Reading a Minibinder Interface on a 4Fe-4S Dicluster Protein

Our starting design is an 87-residue minibinder that lays its second and third helices against a bacterial 4Fe-4S dicluster domain-containing protein. Every structure and outcome here is computed, with no measured affinity behind it.

Target: MAAFKERPTDLQNHDYPKITIFSDWCKRCGICVAFCPKKVLAMDQDRKVYVQSRENCIACHMCELRCPDFAINVEEGRTISATGEKGA

Starting design: SEIEEQAEEIVRIASSMYRKTKSTSSEKERLRIERKHRRKFRRRLLILQKEYGYSISSLRSIMYNFYAAYKLSPETLMEEVLSILQN

Here is the predicted structure of the unmutated complex.
């Protein structure tokens, strides 16, 4: 195996949408948690938002659209976007 | 200048989003347009924070002006954004 261009773990990591939370921008309002139809996001005891079930994300982007502080980003995974590259 | 260019892009993104969503009757298409513009805007905020060193307070002031763009002229919005970035 001279080439490592295709690794199963890399593909598996990219199969699901990637959710990024910029916690220093976040005001802990909970809007993104409330609007997530698949309960992908949750809040801890300190109202900090975290990803509890990334595999359930359907890339609907509601959390991005509703965050008043622009503190959350969702990138589609390979299975939603295209065969190995994100479509426009 | 670089700061003026950043302000111009911010104003363009915000004003374009409201213009395009106002002229679109499809909710699905409005959400697609809004998502695209909000992502561009967030990318600009990240540049301002990471590359230009702007504080969270300044970024939040710019975020407020993004939401104000539905009622402010692009010229007024430009004046407000420049004021924030030049202080």
């Amino acid at each position: 195996m001279a080439a490592f261009k295709e690794r199963p773990t890399d593909l598996q990591n990219h199969d699901y949408p990637k959710i990024t939370i910029f916690s220093d921008w976040c005001k802990r309002c909970g809007i993104c948690v409330a609007f997530c139809p698949k309960k992908v996001l949750a809040m801890d005891q300190d109202r900090k938002v975290y990803v509890q079930s990334r595999e359930n994300c359907i890339a609907c982007h509601m959390c991005e659209l509703r965050c008043p502080d622009f503190a959350i980003n969702v990138e589609e995974g390979r299975t939603i976007s295209a065969t190995g590259e994100k479509g426009a | 200048s670089e700061i003026e260019e950043q302000a111009e892009e911010i104003v363009r993104i915000a004003s374009s989003m409201y213009r395009k969503t106002k002229s679109t009757s499809s909710e699905k298409e409005r959400l697609r347009i809004e998502r695209k513009h909000r992502r561009k805007f967030r990318r600009r905020l990240l540049i301002l924070q990471k590359e230009y060193g702007y504080s969270i307070s300044s970024l939040r002031s710019i975020m407020y002006n993004f939401y104000a763009a539905y009622k402010l002229s692009p010229e007024t919005l430009m004046e407000e954004v420049l004021s924030i970035l030049q202080n």

Both helices gather around the target's Trp25 and Phe70, while arginines on helix 2 reach toward its His61, Glu64 and Asn73. Each step mutates the running best, initially this design. Residues belong to the binder unless assigned to the target.

Were the binder to carry Arg35Phe/Met63Gln, how would it fare? Arg35 hydrogen-bonds to target His61 and pairs with target Glu76; Met63 rests on target Trp25, Asp69 and Phe70. Likely far worse, with no reliable pose. Losing a salt bridge or putting an amide between aromatic rings could each be responsible.

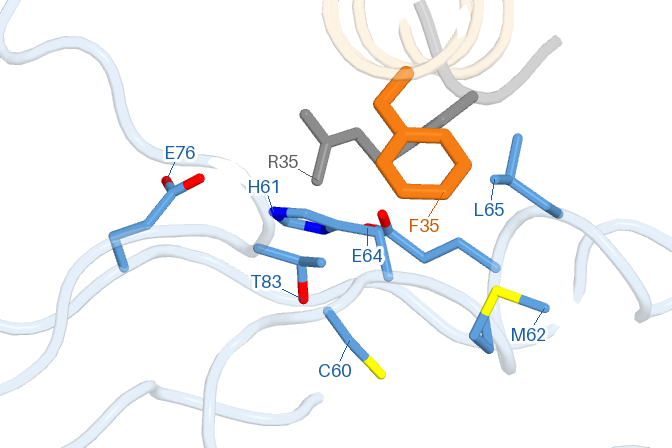
Arg35Phe near target His61, Glu64 and Glu76, with the old side chain gray, the new one orange and target residues blue. In every panel, a dashed line is a polar contact in that particular model; the discussion ignores those that don't recur across predictions.

Phe66 leans on target Phe70, so would the binder be expected to bind better or worse after Phe66Pro? Worse, the prediction says. Proline makes no lasting contact, and Leu46 and Leu59 lose packing too, perhaps because proline distorts helix 3.

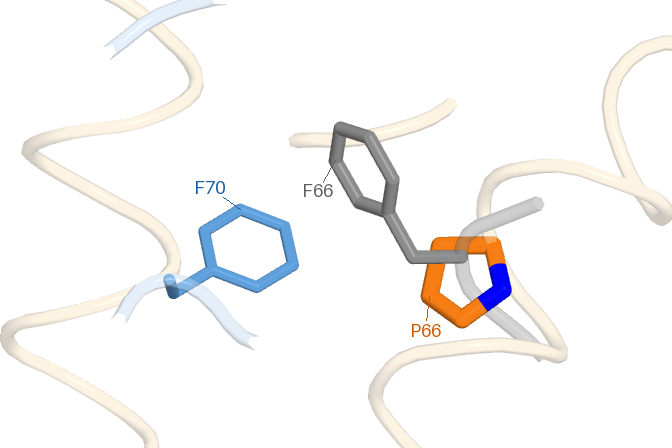
Phe66Pro beside target Phe70.

Which is predicted to bind more tightly, Phe41Leu/Leu45Met/Leu46Met or the running best? Phe41 touches target Phe70, Leu45 target Trp25 and Phe70, and Leu46 target Phe22 and Trp25. The prediction favors the running best by far; the variant has no convincing placement. All three replacements are hydrophobic, which suggests that shape matters too.

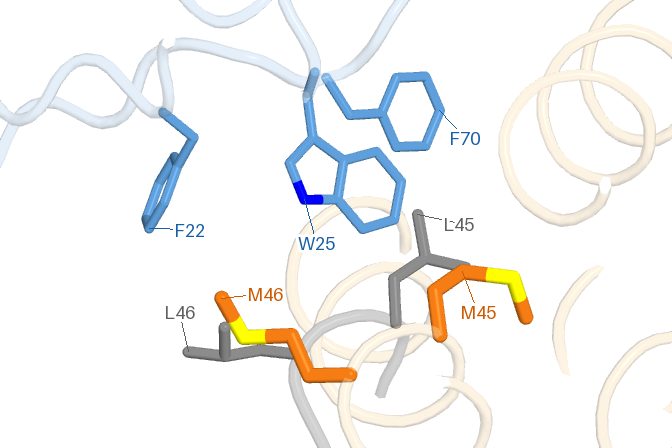
Leu45Met and Leu46Met with target Phe22, Trp25 and Phe70.

Would Arg39Tyr/Leu45Tyr/Ile56Phe change the predicted binding? Arg39 pairs with target Glu64 and bonds to the backbone of target Val74, while Leu45 and Ile56 flank target Trp25. Yes, it is modelled as far weaker, with no dependable pose. The added rings may crowd the tryptophan, though no mutation is tested alone.

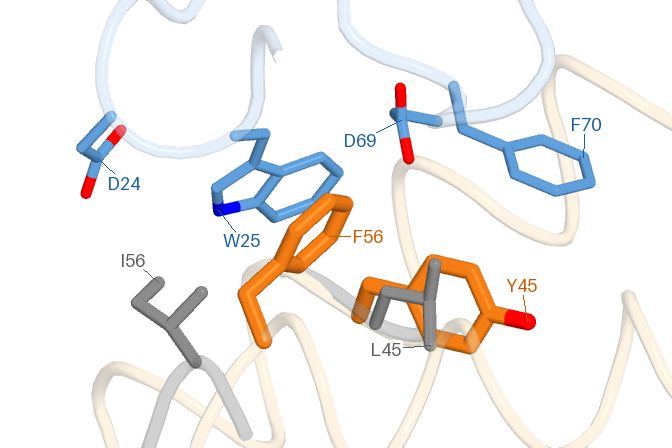
Leu45Tyr and Ile56Phe, overlaid on the earlier pose, near target Trp25 and Phe70.

How would Arg42Met/Ile56Glu/Met63Gln fare? All three original residues touch target Trp25, and Arg42 also meets target Phe22 and Phe70 and hydrogen-bonds to target Asn73. Likely far worse, with the docking uncertain. The set removes a hydrogen-bond donor and brings polar groups to an aromatic patch, and either could hurt.

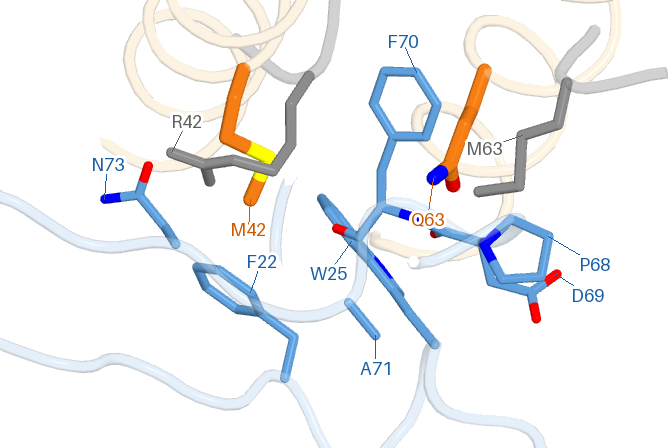
Arg42Met and Met63Gln among target Phe22, Trp25, Phe70 and Asn73.

Leu31 only grazes target Met62 and Leu65. Is the modelled binding better or worse after Leu31Met? Better, as computed. Methionine settles against target Leu65, probably helped by its longer reach, although Arg42 loses its packing on target Phe70. This becomes the running best.

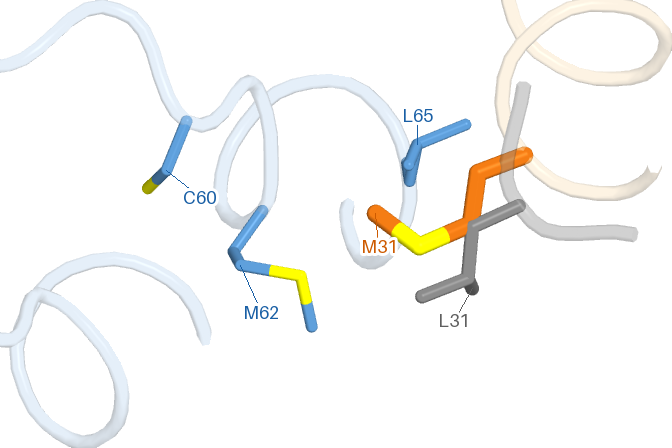
Leu31Met near target Met62 and Leu65.

Compare Met31Leu/Arg39Glu with that design, where Met31 rests on target Leu65 and Arg39 now merely brushes target Glu64, Asn73 and Glu75. Which is expected to bind more tightly? The variant comes out ahead in the prediction, and we carry it forward. Since Leu31 is restored, Arg39Glu alone separates it from the start and earns the credit. The contacts do not say why: Glu39 has no steady partner, and Leu31 again only grazes the target.

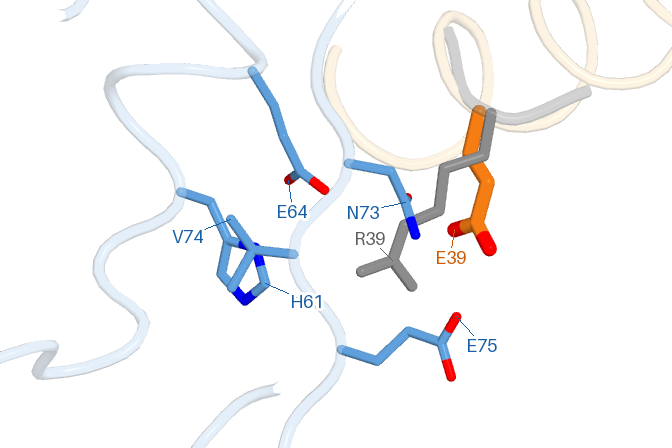
Arg39Glu near target Glu64, Asn73 and Glu75.

Would Leu46His/Leu59Phe/Tyr67Asn make a difference? Both leucines touch target Trp25, and Leu46 also target Phe22; Tyr67 bonds to the backbone of target Cys67 and Pro68 and covers target Pro68 and Phe70. Yes, binding is expected to weaken. Phe59 keeps its contact, but His46 loses target Phe22 and scarcely reaches the tryptophan, Asn67 covers less, and Gln49 loses its hydrogen bonds. Thinner packing may be the cost.

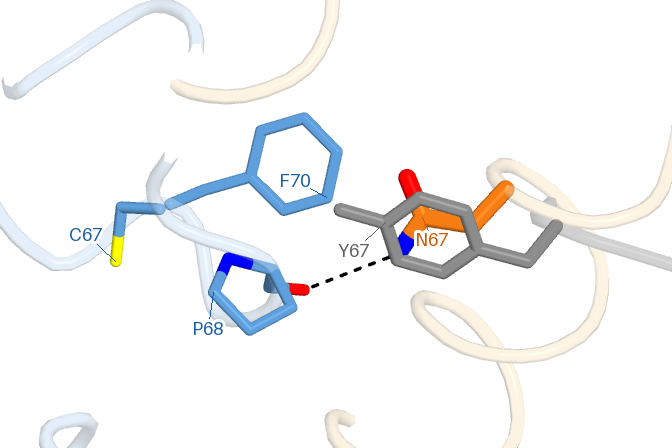
Tyr67Asn beside target Cys67, Pro68 and Phe70.

What if that same tyrosine alone changes, as Tyr67Arg? Likely on par with the running best, which stays. Arginine keeps the backbone bond to target Pro68 and packs against both it and target Phe70, so a long hydrogen-bond donor seems able to replace the ring.

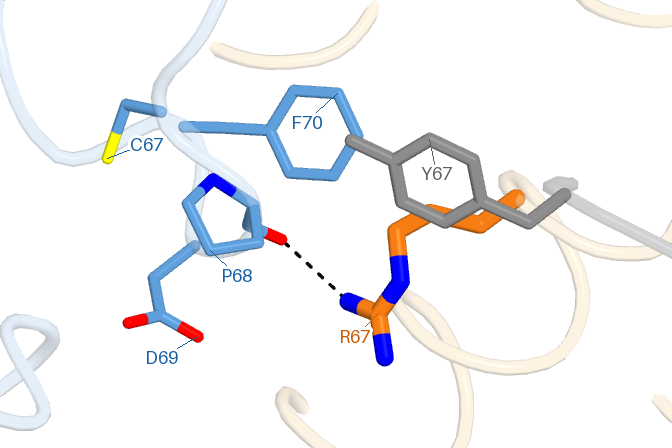
Tyr67Arg beside target Pro68, Asp69 and Phe70.

Leu45 spans target Trp25 and Phe70. Is Leu45Ile predicted to bind better or worse? Worse, in the model. Isoleucine reaches only the tryptophan, and Leu59's packing and a Tyr67 backbone bond also go. Branching nearer the backbone apparently spoils the fit between the rings.

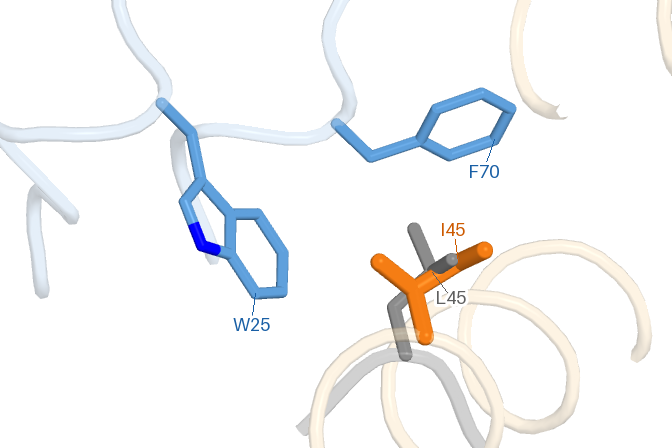
Leu45Ile with target Trp25 and Phe70.

Leu59 lies against target Trp25, so which is computed to bind more tightly, Leu59Trp or the running best? The running best, by a wide predicted margin; the variant finds no trustworthy pose. Phenylalanine kept this contact earlier, but the larger indole probably lacks room.

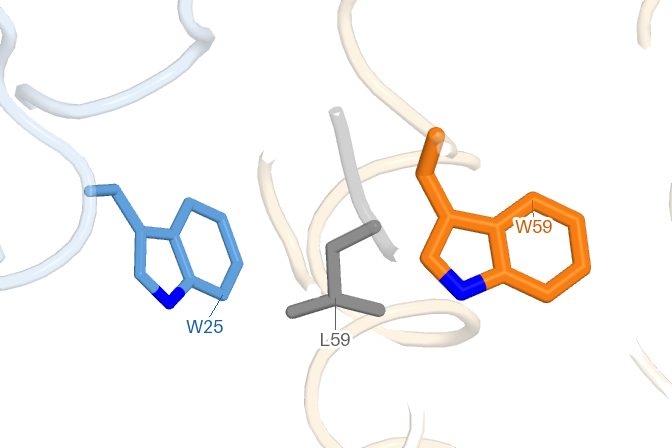
Leu59Trp, overlaid on the earlier pose, beside target Trp25.

Would Arg35Leu/Arg38Lys/Tyr67Arg alter the computed binding? Here Arg35 rests on target His61, Arg38 bonds to the backbone of target Glu64 and Cys67 and touches target Leu65 and Phe70, and Tyr67 covers target Pro68 and Phe70. Yes, it is predicted to be stronger, and all three are kept. Leu35 packs against target His61, Glu64 and Leu65, Lys38 bonds to the backbone of target Leu65, and Arg42 gains a salt bridge to target Glu64. Tyr67Arg alone made little difference, so the gain probably involves the other two.

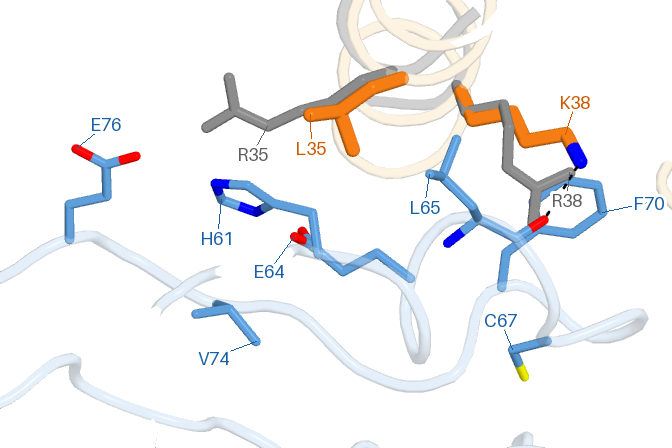
Arg35Leu and Arg38Lys near target His61, Glu64, Leu65 and Phe70.

How would Leu35Tyr/Arg60Phe/Met63His fare against this new running best? Leu35 has the packing just described, Arg60 bonds to the backbone of target Asp24 and Trp25, and Met63 lies between target Trp25 and Phe70. Likely far worse, with no credible docking. Phenylalanine cannot make those bonds, and any of the rigid rings might fit poorly.

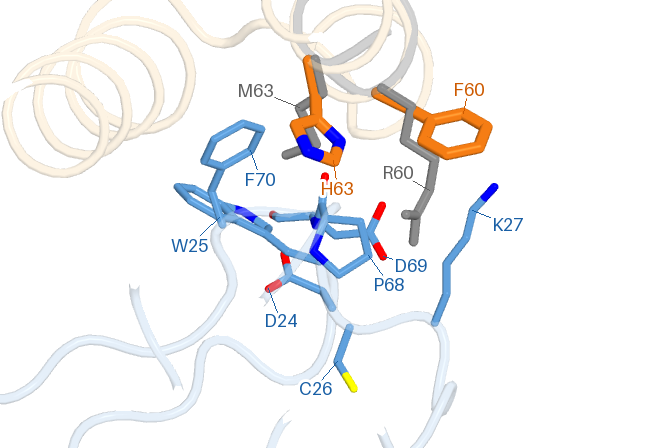
Arg60Phe and Met63His, overlaid on the earlier pose, near target Asp24, Trp25 and Phe70.

Leu31 and Leu35 now both touch target Leu65. Is Leu31Phe/Leu35Glu better or worse? Far worse, by prediction. The binder sits differently, and neither new residue holds a contact. Repulsion between Glu35 and target Glu64 is plausible, but Phe31 may share the blame.

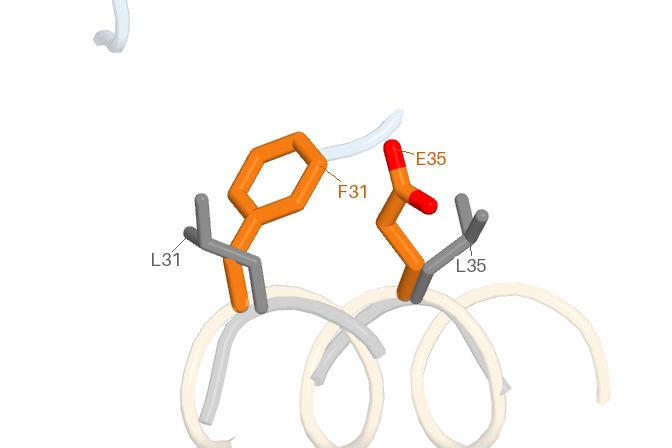
Leu31Phe and Leu35Glu, with no target residues drawn.

Which is predicted to bind more tightly, Arg42Glu or the running best? Arg42 packs against target Phe22, Trp25 and Asn73, pairs with target Glu64 and bonds to the backbone of target Phe70 and Ile72. The running best is computed to be far ahead, and the variant cannot be placed reliably. Glutamate is shorter, cannot donate those bonds and presumably repels target Glu64.

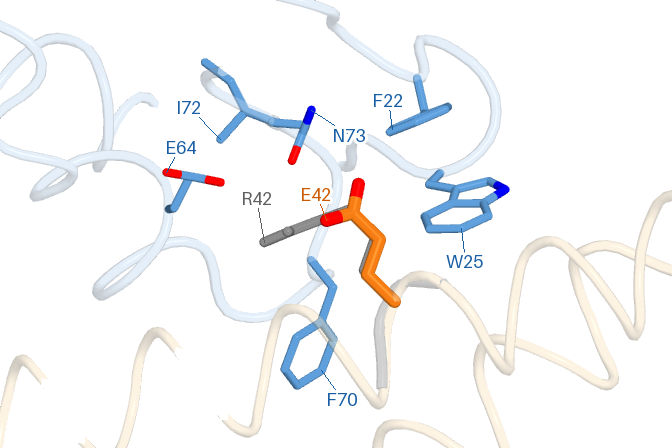
Arg42Glu, overlaid on the earlier pose, among target Trp25, Glu64, Phe70 and Ile72.

Would Arg42His/Gln49Asn be expected to bind any differently? Besides that arginine network, it alters Gln49, which hydrogen-bonds to target Asp24 and Trp25. Yes, far more weakly in the prediction, with no settled pose. Both replacements may be too short to reach their partners.

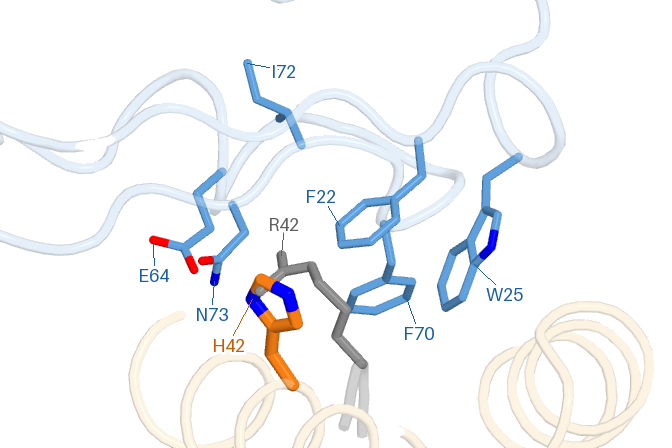
Arg42His among target Phe22, Trp25, Glu64 and Phe70.

And how would Glu34Ser/Phe66Tyr fare? Glu34 skims target Leu65, and Phe66 leans on target Phe70. Likely far worse. Both contacts survive, but the binder shifts, parting Leu35 from target Leu65 and Gln49 from target Asp24. The local contacts do not reveal which mutation causes this.

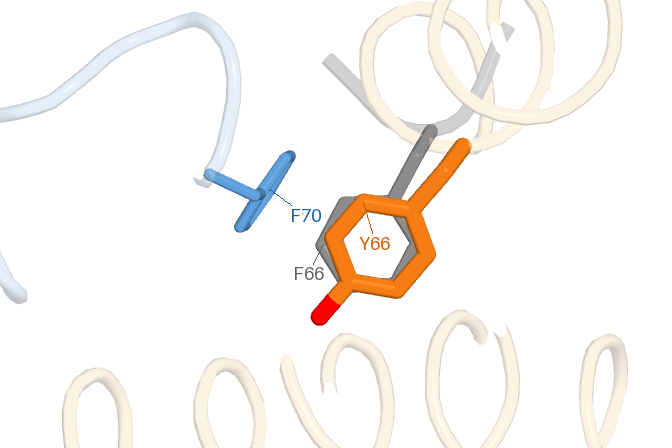
Phe66Tyr beside target Phe70.

The best design therefore carries Arg35Leu/Arg38Lys/Arg39Glu/Tyr67Arg. It is predicted to bind far better than the start, through a confidently modelled interface.

Final design: SEIEEQAEEIVRIASSMYRKTKSTSSEKERLRIELKHKEKFRRRLLILQKEYGYSISSLRSIMYNFRAAYKLSPETLMEEVLSILQN

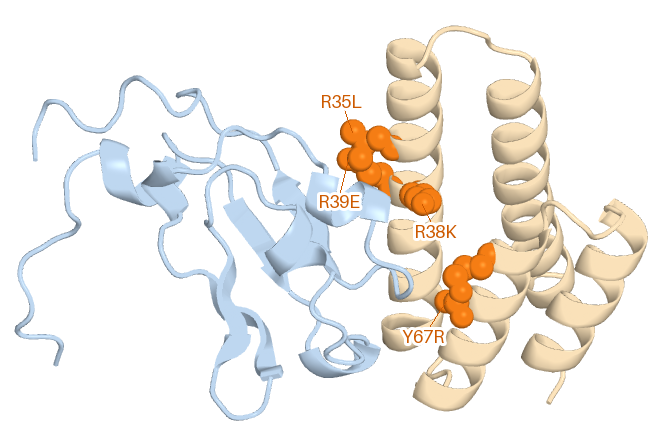
The final complex, with the target pale blue, the binder pale orange and side chains that differ from the start as orange spheres.

So what does this target want? The predictions favor closely fitted hydrophobic side chains around its Trp25 and Phe70: leucines at binder positions 45, 46 and 59, phenylalanines at 41 and 66, Ile56 and Met63, though several were varied only in combination. They favor long hydrogen-bond donors facing its backbone, notably Arg42, along with Lys38, Arg60 and either arginine or tyrosine at 67, while Gln49 bonds to target Asp24 and Trp25. Near target Leu65 they favor flexible or aliphatic hydrophobic residues at 31 and 35. Glutamate is preferred at 39, for unclear reasons given the nearby target Glu64. They argue against an acid at 42, isoleucine at 45, tryptophan at 59, proline at 66 and, less certainly, added bulk or polarity around the target's aromatic rings.